Researcher: The target is the Defence against restriction A C-terminal domain-containing protein from Eubacteriales, possibly just one domain of it: MGFEDMRYYSTQRPITPGSFPKPEGNTIEQIVNFPAKTYVDEIWKQAWGYIDYEKPLSEKDASDYELTQGGAYH

The starting binder is an antibody Fv, numbered sequentially along each chain: VH: QVQLQQSGPEVVKPGASVKMSCKASGYTVDNIFIHWVRQKPGQGLDWIGYILLNYGLTDYDEKFKGKATLTSDTSTSTAYMELSSLRSEDTAVYYCARSAQVEGLNTIIDYWGQGTLVTVSS VL: DIVMTQSPDSLAVSLGERVTMNCKSSQSLLIRGSKKSFLAWYQQKPGQSPKLLIYWASTRASGVPDRFSGSGSGTDFTLTISSVQAEDVAVYYCQQLYLGYTFGGGTKLEIK

Predicted starting complex, target first:
């Protein structure tokens, strides 16, 4: 489990300030929005973009913010 | 070039509602955010919320929930803001502004409309 | 919630002087992997709409004169005008774009 694989895709809206959790003890590594909603092979869904964390999110935080973890089907 | 044309000034009485417009033109991308910002006379800038113009997705600052309602009409590329139950302290200039994607990142507010003055007076 | 504090509230300088103004956030605005701080600066001249000057703390927006520069990272940010011109009379605002869209209270620049 590399920390660079803590990628979470937003499937319902672009990632904007306040649309993602910032749990204590975790760090946001990167935020990227796609130019348009894009099919993402690793989650088998379309997404608006992704956010990378240093550590995994809880299932509750991911669900509450409508984020899909990269590699969710693996 | 991106242009944001706002509707003209409004003078209304306390308790009324007002709906203002922001027409966007000169853009070529799907993900156009139209932000709304309030500036009371002689005061700073307060972010109200945004709407994703072509999708109708919205977000609001907590203090404006129930006060401001953001809508859009994709056929005319126009965003609207309705303010309800107006009081004298709502007298302000209301700006629309857009954010655009820069280098694969977004959330940079890079162009502002000319502002709509709303005066709430008895 | 992130609180944005600007200082000073106002200042008056002579033409050609160097001006520095500050913006402080209650939380870090740094995205660690990209090394970008999500902080913008705006200029609002009297009677006009705000205009973007600086984004990501230090990147000048298109068309902004070289005399404007931004610096800082994380929580402490500075806008510098190296040689003030008459047309620089304005209020300057910082804004965080990390956990919302909060503006600072502004710094008013006047010419003596």

How does it sit?

Modeller: The heavy chain covers the target's R13 to P17 loop and reaches its W48 and N33. Light CDR-L1 lies along target T27 to Q30, while CDR-L3 meets target P17, F20, K22 and I28. All structures and binding changes here are computed, and none is confirmed by measurement. Each step is compared with the template, the best design so far.

Researcher: Heavy Y50 rests on and hydrogen-bonds to target T16, and heavy L57 lies against target R13. Predict the consequence of heavy Y50->P with L57->F.

Modeller: Probably much weaker engagement, so the template stays. No reliable pose emerges. Proline cannot replace tyrosine's ring or hydroxyl and may distort the strand, though either mutation could be responsible.

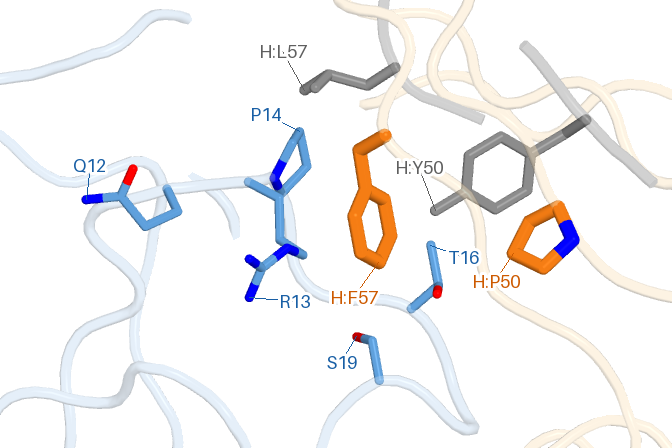
Heavy Y50->P and L57->F near target R13, P14 and T16, with old side chains gray, new ones orange and target residues blue. Dashes in these pictures mark polar contacts in a single prediction; the text follows the consensus of the predictions, so the two can differ.

Researcher: Heavy N106 hydrogen-bonds to target N33, and light Y98 contacts target K22 and I28. True or false: heavy N106->S with light Y98->E is predicted to favor binding.

Modeller: False; it is predicted to disfavor binding, and both are dropped. Light E98 forms a salt bridge with target K22 but leaves I28, while heavy S106 only grazes target N33. Heavy Y50 also loses its hydrogen bond. The new charge pair apparently cannot repay these losses.

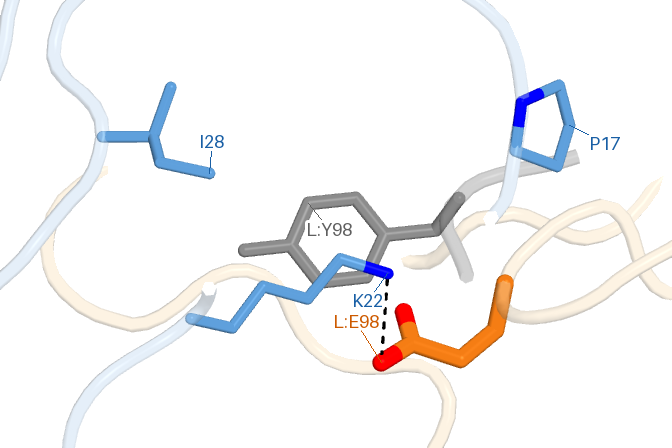
Light Y98->E near target P17, K22 and I28.

Researcher: Heavy N31 brushes target F34, P35 and W48. Light R32 contacts target T27, bonds to I28 through the backbone, and forms salt bridges with E29 and E54. Should I prioritize heavy N31->D with light R32->G?

Modeller: No; predicted binding falls sharply, with no dependable pose. Glycine may loosen CDR-L1, and aspartate brings charge beside a nonpolar patch, but their effects can't be separated.

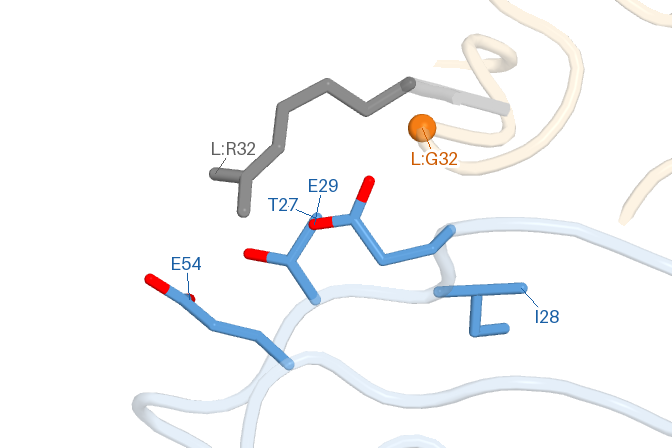
Light R32->G overlaid on the template's pose, near target T27, I28, E29 and E54.

Researcher: From those same contacts, what's the likely effect of light R32->N with light Y98->W?

Modeller: Likely no real change, so the template stays. Light N32 keeps only target T27, while light W98 holds target K22 and I28 and adds F20. Either the larger ring offsets the lost salt bridges, or they contribute little.

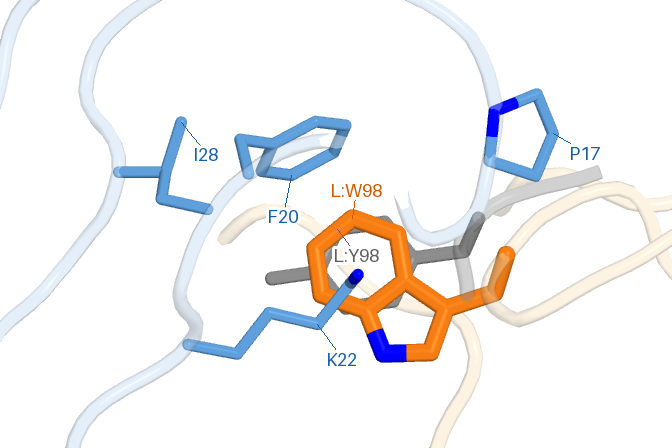
Light Y98->W near target P17, F20, K22 and I28.

Researcher: Heavy L52 sits against target P14 and W48, and heavy L105 skims target I31 and V32. Predict the consequence of heavy L52->R with L105->P.

Modeller: Probably far weaker engagement, and neither is kept. The pose becomes uncertain. Arginine may be too polar for that nonpolar patch, or proline may bend CDR-H3 unfavorably.

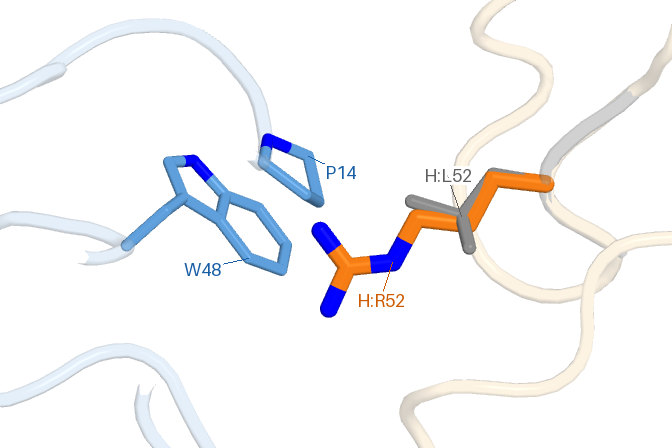
Heavy L52->R overlaid on the template's pose, near target P14 and W48.

Researcher: Heavy N106 has its bond to target N33, and light G33 hydrogen-bonds through its backbone to target E29. True or false: heavy N106->P with light G33->R should favor binding in the model.

Modeller: True, and this becomes the template. Light R33 keeps a backbone bond to target E29, lies along E29 and Q30, and forms salt bridges with D5 and D52. It also bonds to the backbone of target H74. Reaching the acidic patch plausibly outweighs the nearby positive target R7 and some lost CDR-L1 bonds. Heavy P106 makes only faint contacts but may help by stiffening its loop.

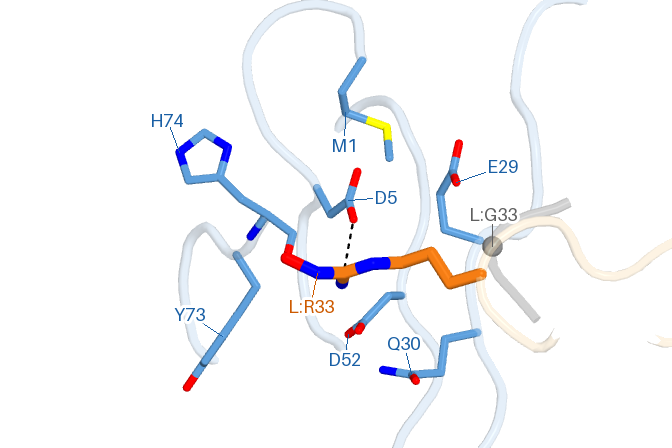
Light G33->R near target D5, E29, Q30, D52 and H74.

Researcher: Heavy Q101 leans on target N33, and light G100 lightly touches target P17 and G18. Should I prioritize heavy Q101->P with light G100->Y?

Modeller: No; computed binding falls steeply. Heavy P101 still meets target N33 and light Y100 meets target G18, but heavy Y50 and T58 lose their bonds to target T16 and R13. Adding a proline and replacing a glycine may reshape the loops enough to shift the heavy chain.

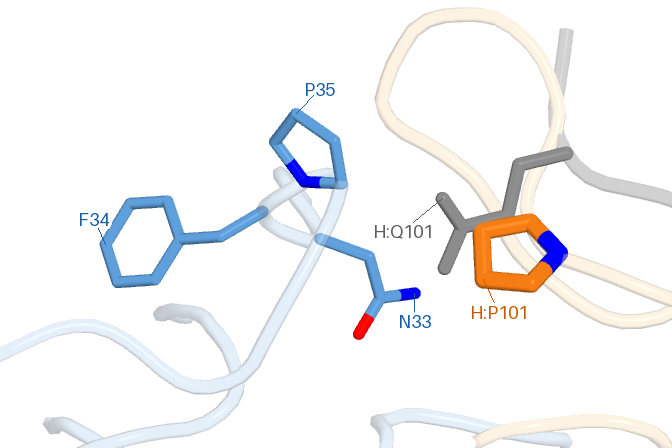
Heavy Q101->P near target N33, F34 and P35.

Researcher: Heavy F33 covers target P14 and T16, and light R33 pairs with target D5 and D52. What's the likely effect of heavy F33->N with light R33->Q?

Modeller: Likely a large loss in binding, so both are discarded. There is no trustworthy pose to inspect. Ring packing and charge pairing are removed together, and either could matter.

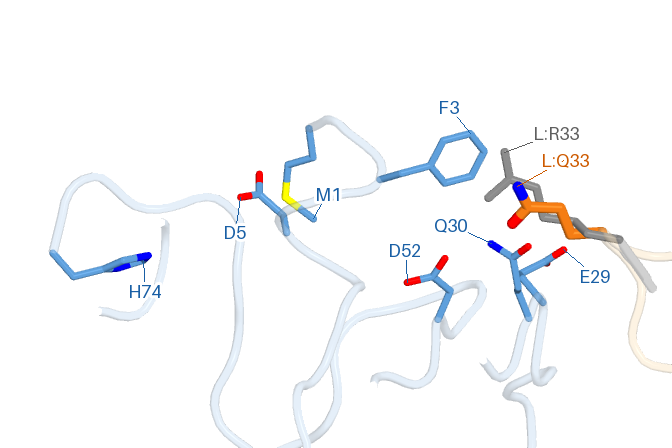
Light R33->Q near target D5, E29, Q30 and D52.

Researcher: Heavy Y55 rests against target W48, and light I31 against target Q30 and I31. Predict the consequence of heavy Y55->M with light I31->S.

Modeller: Probably much weaker engagement, with no settled pose, and the template stands. Methionine lacks a flat face for tryptophan, and serine offers little nonpolar surface, so both sites may suffer.

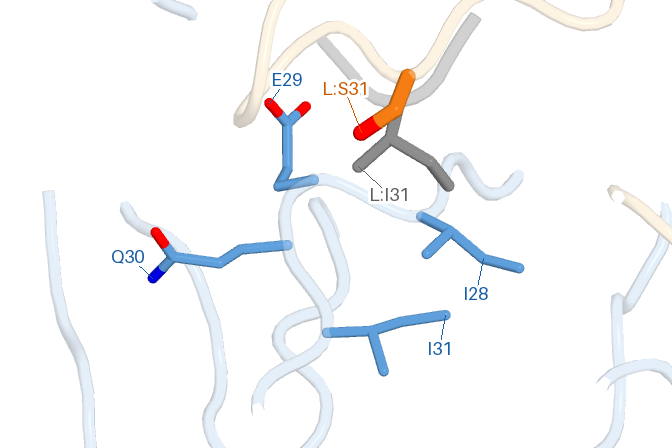
Light I31->S overlaid on the template's pose, near target I28, E29, Q30 and I31.

Researcher: Take heavy Y55 on target W48 again, and light R33 at the acidic patch. True or false: heavy Y55->F with light R33->Y is expected to favor binding.

Modeller: False; it is expected to disfavor binding strongly, and neither is retained. Heavy F55 still contacts target W48. Light Y33 lies against target F3 and Q30 and keeps the backbone bond to E29, but the salt bridges are gone. That makes the lost charge the likelier cause, though it isn't isolated.

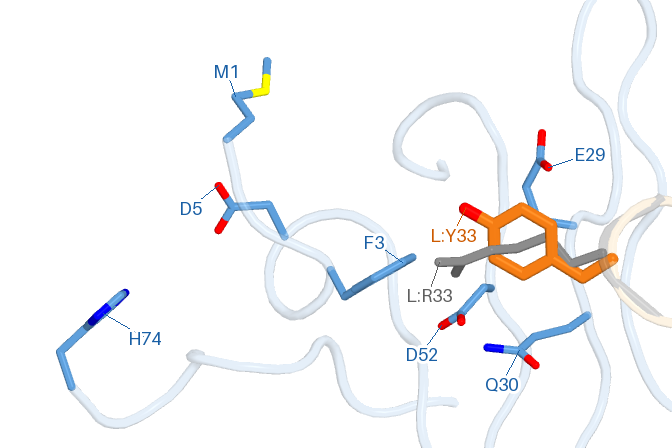
Light R33->Y near target F3, D5, E29, Q30 and D52.

Researcher: Heavy L52 contacts target P14 and W48, and light R32 now lies against target E29, forming a salt bridge. Should I prioritize heavy L52->F with light R32->Y?

Modeller: Yes; predicted binding rises, and the template takes both. Heavy F52 meets the same target residues, and its ring may fit proline and tryptophan better. Light Y32 only brushes target I28 and E29, so that salt bridge looks dispensable. This step alone can't divide the credit.

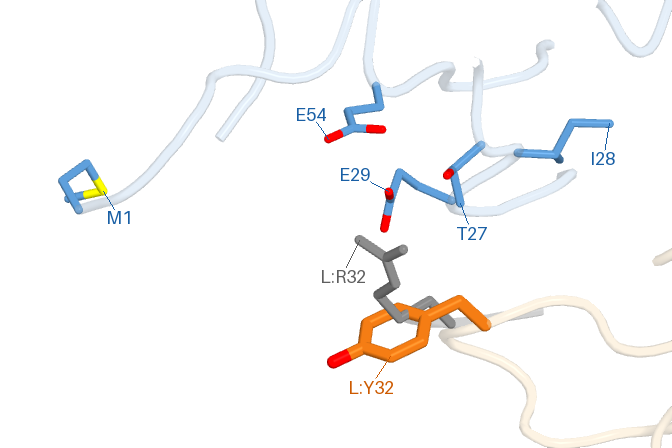
Light R32->Y near target T27, I28, E29 and E54.

Researcher: Light F38 makes no lasting contact with the target. What's the likely effect of light F38->N?

Modeller: Likely a large loss in binding, so phenylalanine stays. Light N38 makes no lasting contact either. Heavy N31 gains a bond to the backbone of target P35, but light R33 loses its salt bridge with target D5. I infer that the ring supports CDR-L1, though the contacts hardly explain so large a drop.

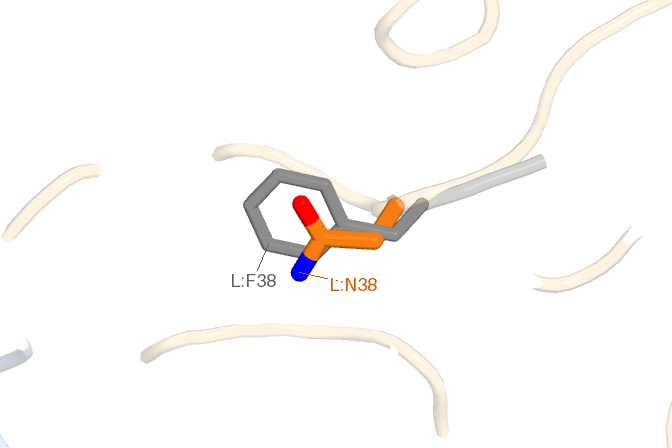
Light F38->N, with no target residue close enough to be drawn.

Researcher: Heavy Q101 now touches target P14 and hydrogen-bonds to the backbone of target F34. Predict the consequence of heavy Q101->L.

Modeller: Probably stronger engagement, making this the template. Leucine gives up that bond and nestles against target P14, N33 and W48, while heavy N31 bonds to the backbone of target P35. This lone mutation suggests that nonpolar packing here is worth more than glutamine's hydrogen bond.

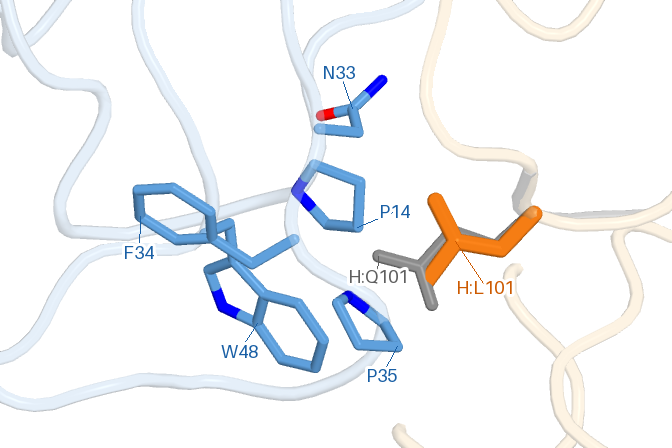
Heavy Q101->L near target P14, N33, F34, P35 and W48.

Researcher: Heavy F52 spans target P14 and W48, and light Y32 skims target T27, I28 and E29. True or false: heavy F52->L with light Y32->V is predicted to favor binding.

Modeller: False; it is predicted to disfavor binding, so the template holds. Light V32 contacts target E29, but heavy L52 now reaches only target P14, and light Y98 loses target F20. Thinner coverage of the target's aromatic residues may be the cost.

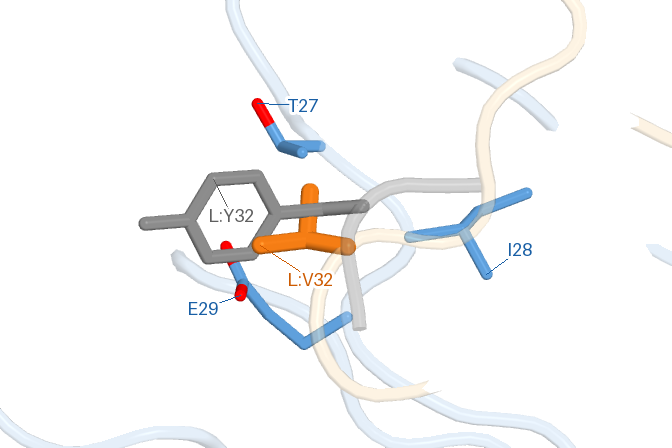
Light Y32->V near target T27, I28 and E29.

Researcher: From the same contacts, should I prioritize heavy F52->L with light Y32->R?

Modeller: No; modelled binding falls sharply. Heavy L52 again misses target W48, and heavy E103 loses its backbone bond to target N33. Light R32 regains salt bridges with target E29 and E54, yet fares worse than valine did with the same heavy chain. Exposed salt bridges may gain little over contact with water.

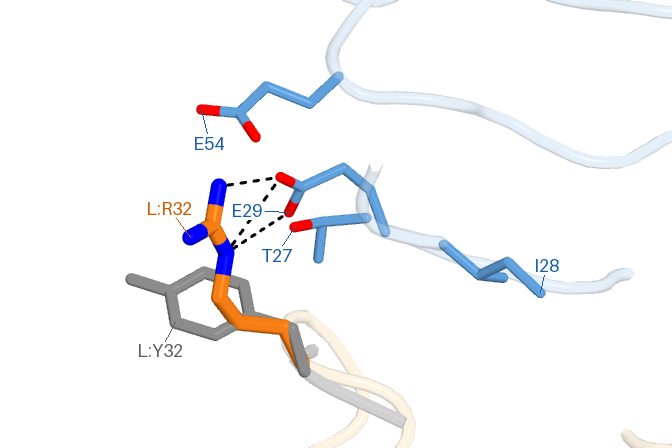
Light Y32->R near target T27, I28, E29 and E54.

Researcher: Light Y32 has only that glancing contact with target T27 to E29. What's the likely effect of light Y32->I alone?

Modeller: Likely a loss in binding, so tyrosine stays. Isoleucine grazes the same residues, while CDR-H3 rearranges its bonds to target N33 and heavy L105 loses target I15. Tyrosine's advantage may be indirect, since its own contacts don't explain it.

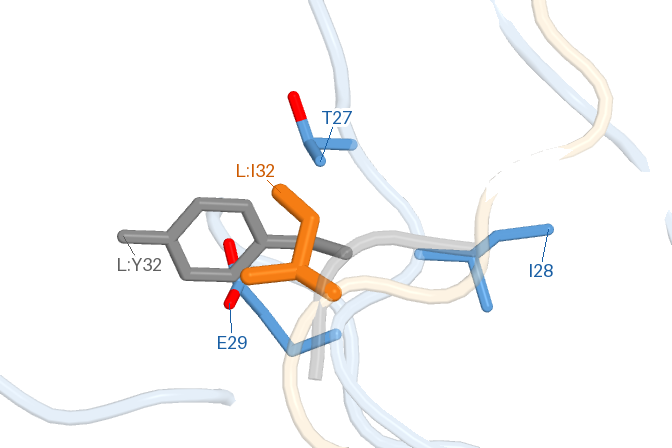
Light Y32->I near target T27, I28 and E29.

Researcher: Which design comes out best?

Modeller: The one carrying heavy L52->F, Q101->L and N106->P with light R32->Y and G33->R. It has a confidently modelled interface and is predicted to bind far better than the start: VH: QVQLQQSGPEVVKPGASVKMSCKASGYTVDNIFIHWVRQKPGQGLDWIGYIFLNYGLTDYDEKFKGKATLTSDTSTSTAYMELSSLRSEDTAVYYCARSALVEGLPTIIDYWGQGTLVTVSS VL: DIVMTQSPDSLAVSLGERVTMNCKSSQSLLIYRSKKSFLAWYQQKPGQSPKLLIYWASTRASGVPDRFSGSGSGTDFTLTISSVQAEDVAVYYCQQLYLGYTFGGGTKLEIK

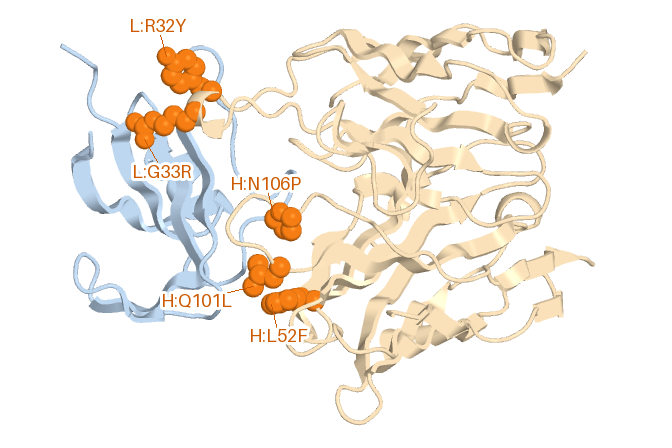
The final complex, with the target pale blue, the binder pale orange and side chains that differ from the start as orange spheres.

Researcher: What does this target want from a binder?

Modeller: The predictions favor nonpolar cover over target P14 and W48, from leucine at heavy 101 and aromatic rings at heavy 33, 52 and 55. They favor arginine at light 33 for target D5 and D52, and keep heavy Y50 bonded to target T16. Light I31, Y98 and L99 supply nonpolar contact around target I31, I28 and F20, while the CDR-H3 backbone bonds to target N33. Tyrosine at light 32 and phenylalanine at light 38 are preferred despite little direct contact.

They disfavor shrinking these side chains, removing the charge at light 33, or chasing salt bridges from light 32 and 98. Proline appears in an improvement at heavy 106, but in large losses at heavy 50, 101 and 105. Only the preferences at heavy 101 and light 32 and 38 rest on single mutations, so the others are less certain.